Nanobody design against region 4 of sigma-70

The surface this nanobody covered on sigma-70 region 4 was mostly helical, with a run of acidic side chains lying beside methionines and aromatic rings. The structures and all effects on binding were computed by a model, not measured.

Target sequence: MTIDETRTFLKSYKSMANRVEYINNKMINVKSIRYDDAQRCSYGEPKTQNDYIIMKDEYLSQMQEIKDSIERLSSMTYRNILFYRYIECLSVYDIAEIMDYSPATVRTYILDAVKELSVIM

Starting nanobody: EVQLVESGGGLVQPGGSLRLSCAASGFTFSSKYRIHWVRRAPGKGEELVARISLATGYTYYADSVKGRFTISADISKNTAYLQMNSLRVEDTAVYYCARSKLYTIIPYGLSGLDHWGQGTLVTVSS

The predicted pose of the binder on its target:
Amino acid sequence: MTIDETRTFLKSYKSMANRVEYINNKMINVKSIRYDDAQRCSYGEPKTQNDYIIMKDEYLSQMQEIKDSIERLSSMTYRNILFYRYIECLSVYDIAEIMDYSPATVRTYILDAVKELSVIM
Amino acid sequence: EVQLVESGGGLVQPGGSLRLSCAASGFTFSSKYRIHWVRRAPGKGEELVARISLATGYTYYADSVKGRFTISADISKNTAYLQMNSLRVEDTAVYYCARSKLYTIIPYGLSGLDHWGQGTLVTVSS
């Protein structure tokens, strides 16, 4: 994959995590209001609870693939920095503080880690 | 032009087995892609059956087929497979091979699939 395609793949983790959180909240509300009247009334919503379970499963599977792809990197520094950046969604400045690097070094290591991942993928 | 051609469908008795093939042309199987099997039963909507990542080998199966179906790919042959065991009447459908890019999020409803084959009919009947 190209570096840009690899970056898009990594960035998709947050998007899917946000979708899973939304689905979890919807499933809680559906459980709270699952009476016959609610089931017979049109919500204007086409989705059932089973649909939400299937959607969540698909996102979680794709999210796990991203995490496992990062774990393929041989460098522990590159694995950790990509986890902080793309899985935990920390800022460059937060990562710099945690890892005791400059922000410039963090940006360089993120790019190098993404480049290595693009080659092995 | 990108093409996916399914084969291996047919008539089989309940409890039987079939192996479907999906031959790709116009592109090469590579780490950029996932391959999917999708089915459409008579009068029904489309259902994702199985998915494989060509980059990682990660697989996903619908609950209805887990333990009975196995998706695989042979990158050197540019071909994906669906091994279907312990077939049931409910598995009767047209089976489609489809492609997505790895970096595309696959939502419910299969909108991330950018190329589809023509389908192969599987009939499970006693």

Residues are numbered sequentially along each chain, without an antibody scheme, and all swaps are in the binder. At the start, CDR2 lay along the target helix that carries E58, E65 and R72, while CDR3 reached across to target F9 and M16. Each step was made on the best design so far and compared with it.

Step 1. Y58T/Y108M was predicted to bind far worse than the starting design. In CDR2, Y58 had rested against target Q64, E65 and D68 and hydrogen-bonded to D68. In CDR3, Y108 had covered target D51, I54 and M55, with a hydrogen bond to D51. Threonine is much shorter than tyrosine, and methionine has no hydroxyl. The variant could not be placed reliably, however, and neither swap could be blamed alone.

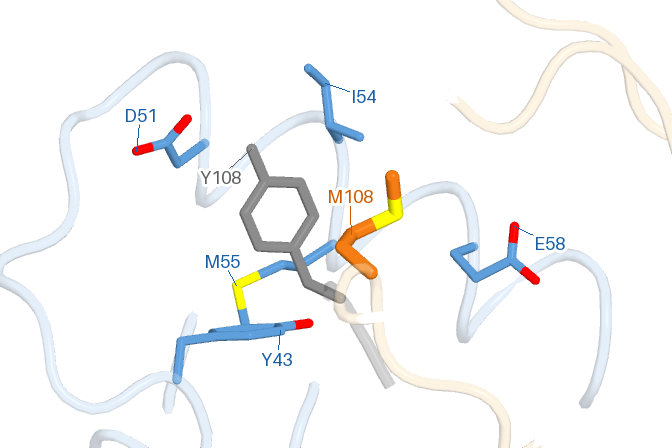
Y108M beside target Y43, D51, I54, M55 and E58, with the old side chain gray, the new one orange and target residues blue. Throughout, dashed lines are the polar contacts of just the one model drawn; the discussion ignores those that don't recur across predictions.

Step 2. With Y58R/L102I/Y108R, the modelled interaction got weaker. Arginines might seem suited to the neighbourhood of target D68 and D51, but they replaced flat packing surfaces with flexible chains that are costly to shield from water. L102, which had touched target M1 and F9, changed shape too. No dependable pose emerged to show which change mattered.

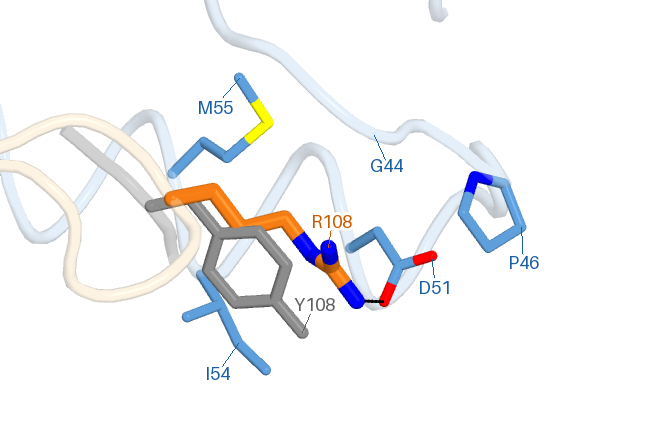
Y108R with target G44, P46, D51, I54 and M55.

Step 3. S31F/I106Q scored far below the starting design. S31 in CDR1 had hydrogen-bonded to the backbone of target M121, which a phenylalanine side chain cannot do. I106 in CDR3 had leaned on target Q62 and bonded to it through its own backbone. Added bulk at 31 or added polarity at 106 may have hurt, but the variant's position on the target was too uncertain to tell.

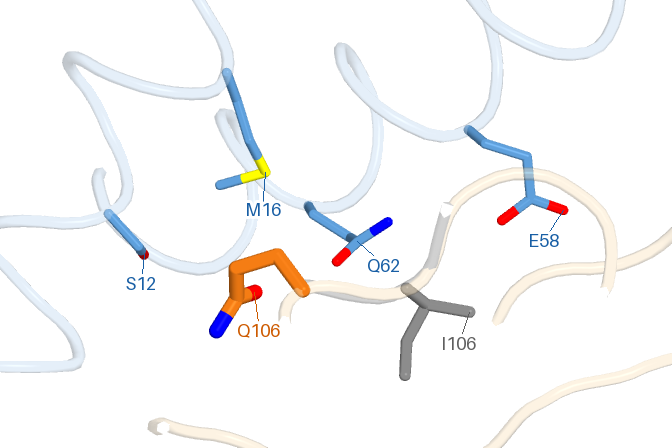
I106Q among target S12, M16, E58 and Q62.

Step 4. A55S, a single swap in CDR2, was expected to help and was carried forward. Alanine had made a backbone hydrogen bond to target R72, whereas serine only grazed target R72 and M121. A slightly larger, more polar side chain may have suited this edge of the site, but the contacts did not explain the gain.

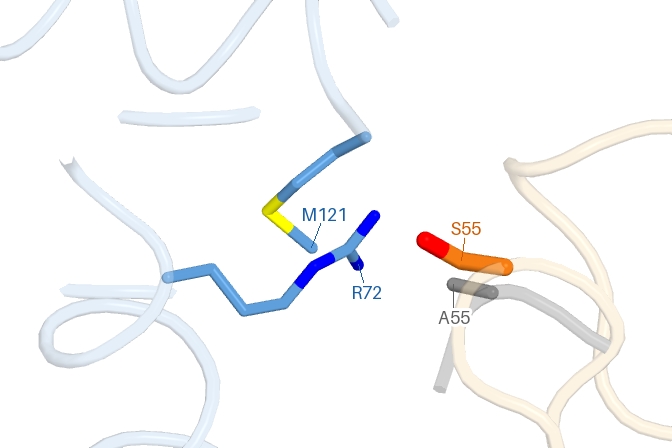
A55S next to target R72 and M121.

Step 5. T104V/P107Y/L110V left predicted binding about the same and was not kept. Within CDR3, P107 had only brushed target E58 and Y59, and the new tyrosine settled against Y59. Position 104 stayed at the fringe of target Q62, and 110 had no lasting contact before or after. Binder I105 lost its packing against target R19, so a gain and a loss may have cancelled.

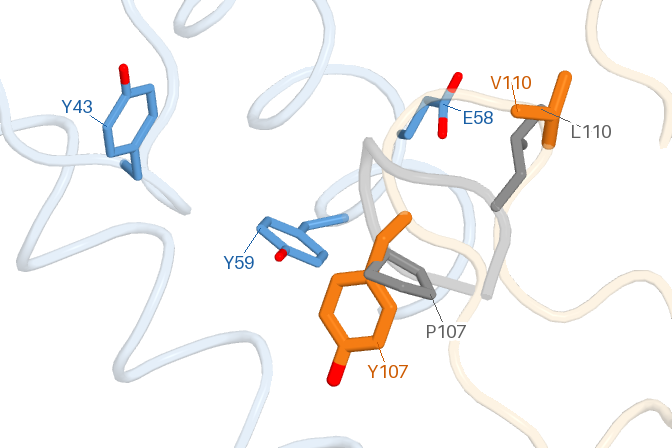
P107Y and L110V with target Y43, E58 and Y59.

Step 6. S53M was predicted to bind worse. This CDR2 serine had hydrogen-bonded to target E65, and methionine merely lay against that residue. New contacts appeared elsewhere, including a salt bridge from binder R51 to target E65, while binder I105 again lost target R19. The likely reading is that the carboxylate was better served by a small hydroxyl donor than by a larger nonpolar neighbour.

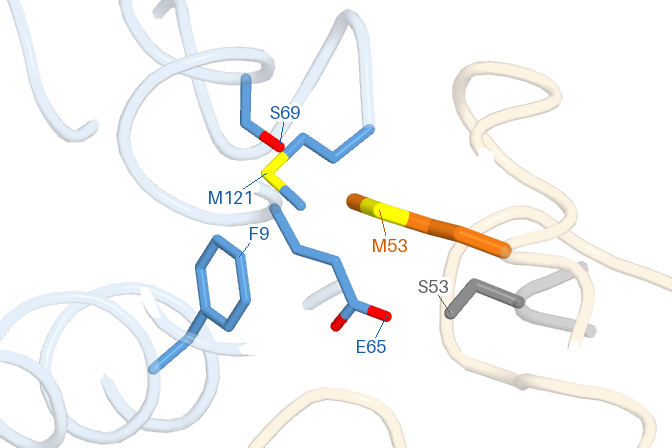
S53M near target F9, E65, S69 and M121.

Step 7. P107Y/L110V/S111G made the modelled interaction stronger, and all three swaps joined S55 in the best design so far. Y107 packed against target Y59, while positions 110 and 111 remained without steady contacts. The backbones of binder Y108 and G109 gained hydrogen bonds to target E58, and Y108 left target I54. Unlike step 5, this variant kept T104 and had a glycine at 111. Glycine's flexibility may have let the loop turn its backbone toward the carboxylate, though that swap was never tested alone.

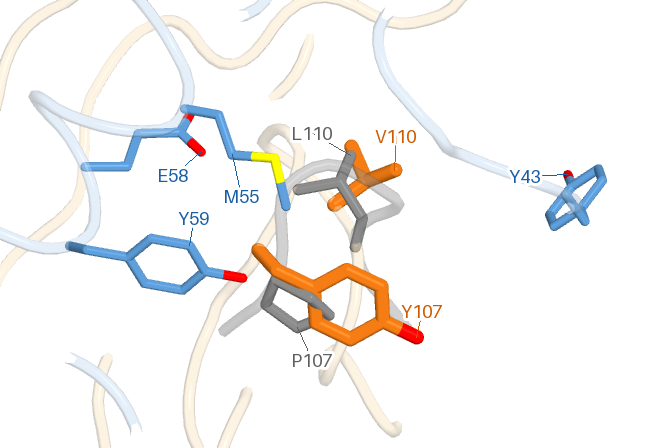
P107Y and L110V alongside target Y43, M55, E58 and Y59.

Step 8. R34H/R51Q was expected to hurt badly. R34 in CDR1 had formed a salt bridge with target E65, and R51 in CDR2 had hovered near target E58, S61 and Q62. Both replacements are shorter and largely uncharged, so losing positive charge opposite an acidic helix is a plausible cause. Without a trustworthy pose, the new contacts could not be read.

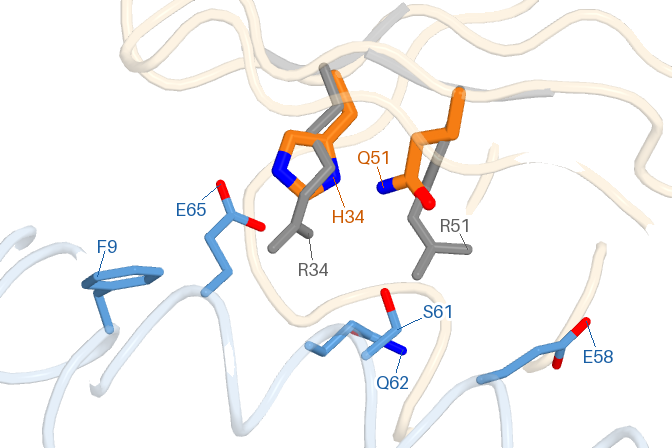
R34H and R51Q, overlaid on the earlier design's pose, with target F9, E58, S61, Q62 and E65.

Step 9. S55A/Y107P/V110F scored below the best design so far. A55 skimmed target R72 and M121 much as serine had, and F110 found no stable partner. Proline gave up most of the contact with target Y59, and the backbone bonds from binder Y108 and G109 to target E58 disappeared. Binder R51 gained a salt bridge to target E58 and a hydrogen bond to target S61, but these apparently did not compensate.

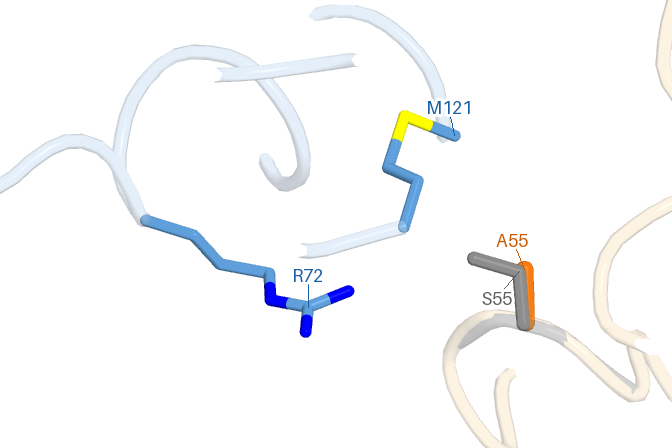
S55A with target R72 and M121.

Step 10. Y107P on its own weakened the modelled interaction. Proline still packed against target Y59 and even made a backbone hydrogen bond to it, so contact with that ring was probably not the issue. As in step 9, binder Y108 and G109 lost their backbone bonds to target E58, and binder R51 paired with it instead. Proline restricts the backbone, and it may have held the loop out of the shape those bonds required.

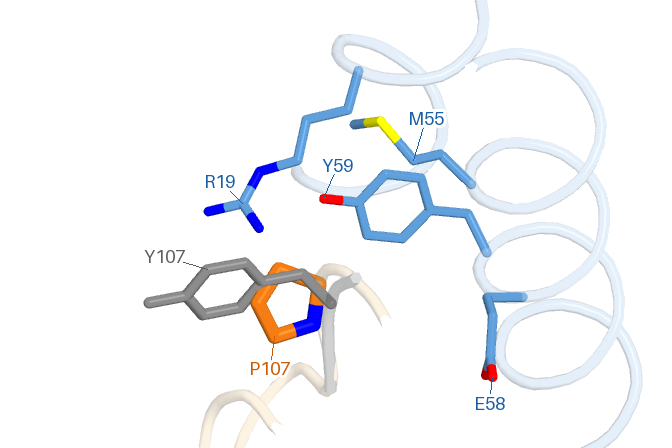
Y107P amid target R19, M55, E58 and Y59.

Step 11. I106L/Y108G made no real difference to predicted binding and was not adopted. Leucine preserved both the packing and the backbone hydrogen bond at target Q62. By this stage Y108 held target E58 through its backbone, and glycine did the same. Unless the two swaps offset each other, the ring at 108 was contributing little in this version of the loop.

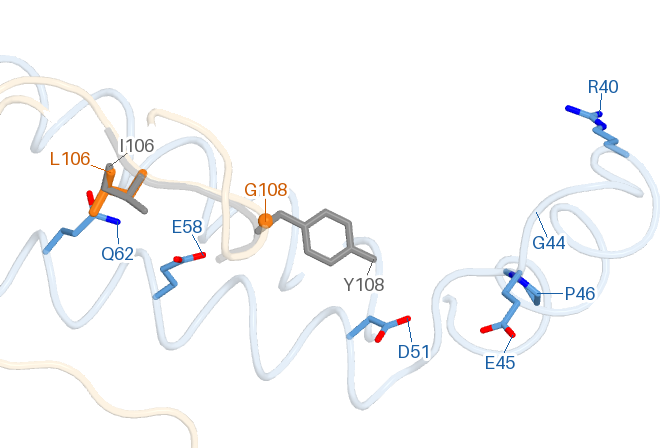
Y108G and I106L with target R40, G44, E45, P46, D51, E58 and Q62.

Step 12. The Y58I/L102I/G109L variant was predicted to bind worse. Both isoleucines touched more of the target than their predecessors, I58 adding target D68 and I102 adding target E65 and M121. However, L109 lacked glycine's backbone bond to target E58, and binder I105 slipped off target R19. A disturbed CDR3 may have outweighed the extra packing, although the three effects could not be separated.

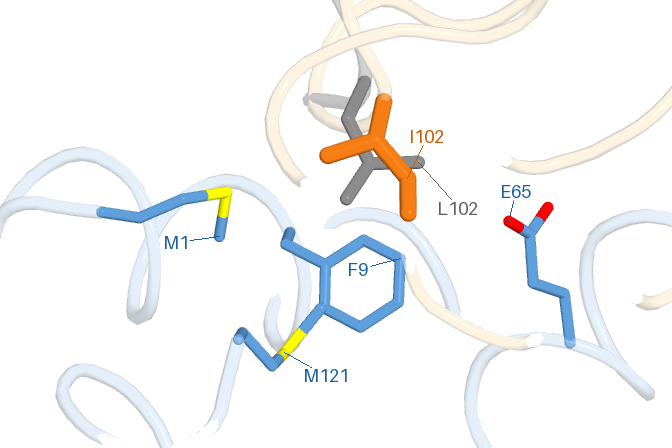
L102I surrounded by target M1, F9, E65 and M121.

Step 13. After I105L, the modelled interaction got far weaker. This CDR3 isoleucine had fitted between two helices, touching target S12, M16 and R19 on one and Y59 on the other. Leucine retained only M16 and R19. The two side chains have the same size and similar hydrophobicity, so shape is the probable explanation: branching next to the backbone seemed to let isoleucine reach both sides.

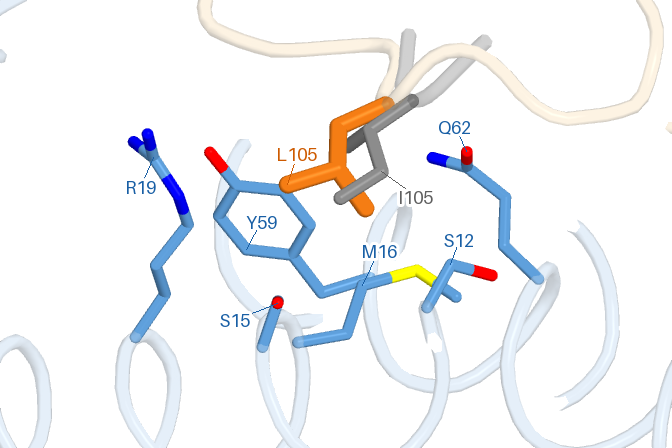
I105L among target S12, S15, M16, R19, Y59 and Q62.

Step 14. R34K/I106H scored far below the best design so far. Lysine kept the positive charge but lost the salt bridge to target E65, making only glancing contact with target Q62. Histidine preserved the packing and backbone bond that I106 had made to that glutamine, while binder Y108 lost its bond to target E58. Together with step 8, this suggested a need for arginine's reach and broad guanidinium group at 34, though a second swap was present both times.

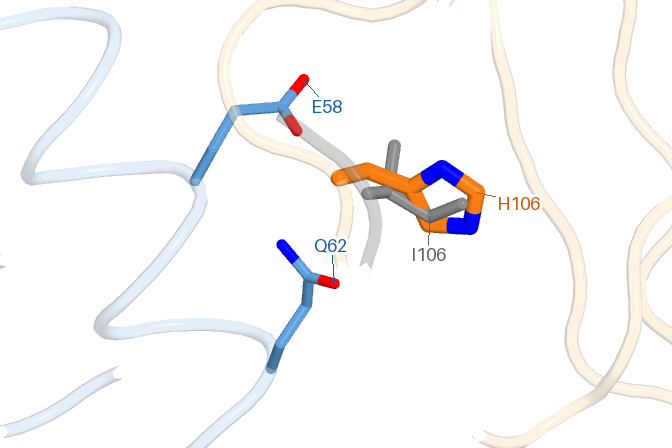
I106H beside target E58 and Q62.

Step 15. S55A/Y58S/Y108F was expected to hurt. F108 spread over target C41 to G44, P46, D51 and M55 while keeping the backbone bond to target E58, and A55 regained its backbone bond to target R72. Serine at 58, in contrast, lost the tyrosine's hold on target E65 and found nothing in its place. That loss, or the reversal of step 4, may have counted for more than the wide new footprint at 108.

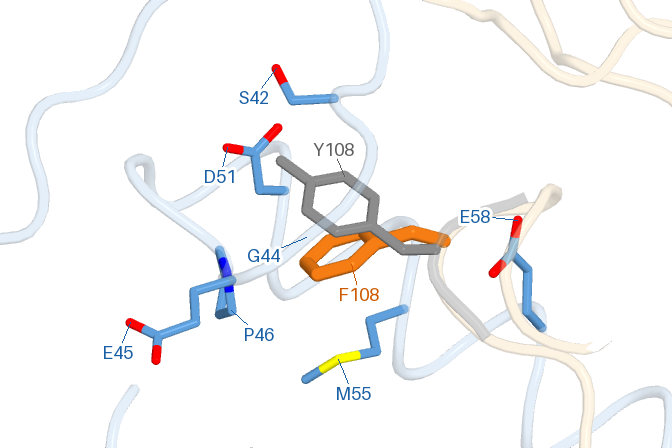
Y108F with target S42, G44, E45, P46, D51, M55 and E58.

Step 16. S55W/L102M was predicted to bind better and became the best design so far. Where serine had scarcely reached the surface, tryptophan lay against target R72, I120 and M121, hydrogen-bonded to target S69 and made a backbone bond to R72. An indole offers a broad face and an NH donor, which plausibly suited this mixed patch. M102 kept target F9 and exchanged target M1 for E65. Nearby, binder T56 gained packing against target E65, and binder Y58 recovered its packing and hydrogen bond at target D68. The contacts pointed toward the tryptophan, but the gain belonged to the pair.

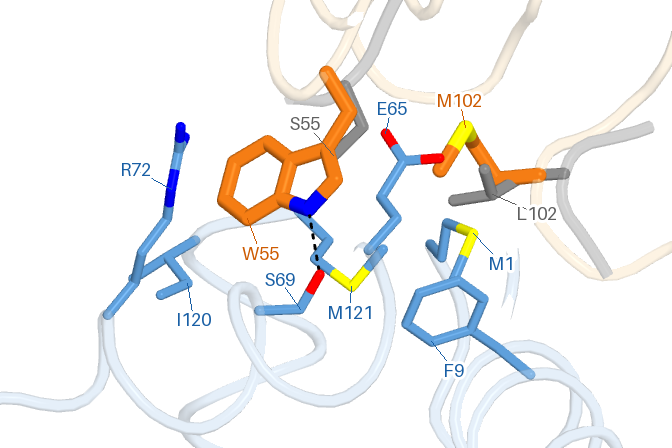
S55W and L102M with target M1, F9, E65, S69, R72, I120 and M121.

Step 17. Y107Q scored level with the best design so far, so tyrosine stayed. Glutamine traded the packing against target Y59 for faint contact with target R19, E58 and Y59, and binder Y108 picked up a hydrogen bond to target D51. Read alongside step 10, this suggested that avoiding proline at 107 mattered more than having a ring there. Step 5 hinted that even this benefit depended on the rest of the loop.

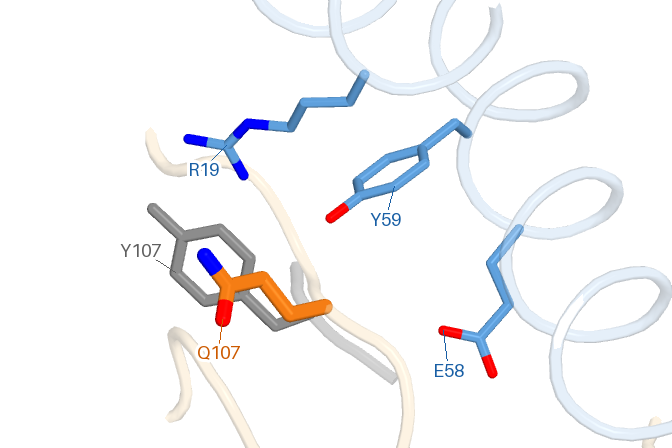
Y107Q near target R19, E58 and Y59.

The best design overall came from step 16. It carried A55W/L102M/P107Y/L110V/S111G relative to the start and was predicted to bind far better, with a confidently modelled interface.

Final nanobody: EVQLVESGGGLVQPGGSLRLSCAASGFTFSSKYRIHWVRRAPGKGEELVARISLWTGYTYYADSVKGRFTISADISKNTAYLQMNSLRVEDTAVYYCARSKMYTIIYYGVGGLDHWGQGTLVTVSS

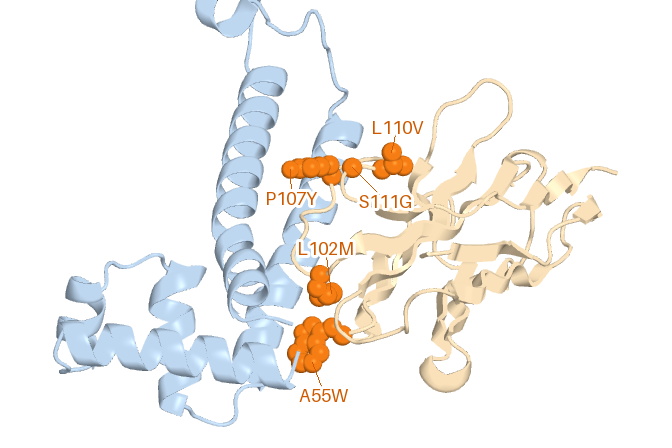
The whole final complex, with the target pale blue, the binder pale orange and side chains that differ from the start as orange spheres.

The predictions favored a binder that surrounds target E65 with polar partners: arginine at 34 and small hydroxyl side chains at 53 and 56. Beside these, they favored tyrosine at 58 against target D68, and tryptophan at 55 on target R72, I120 and M121 together with methionine at 102 on target F9. Binder Y60 and Y103 also supplied aromatic packing, but were never varied.

In CDR3, the clearest predicted preference was for isoleucine at 105, between target M16 and Y59. Either isoleucine or leucine appeared to serve at 106. The next stretch seemed to need a backbone able to reach target E58 more than it needed large side chains: tyrosine or glutamine worked at 107, glycine was tolerated at 108, and the best design had glycines at 109 and 111.

The single swaps to avoid on these predictions were methionine at 53, leucine at 105 and a return to proline at 107. Replacing R34 or Y58, or putting a polar side chain at 106, also went with weaker predicted binding every time, although always in combination with other swaps.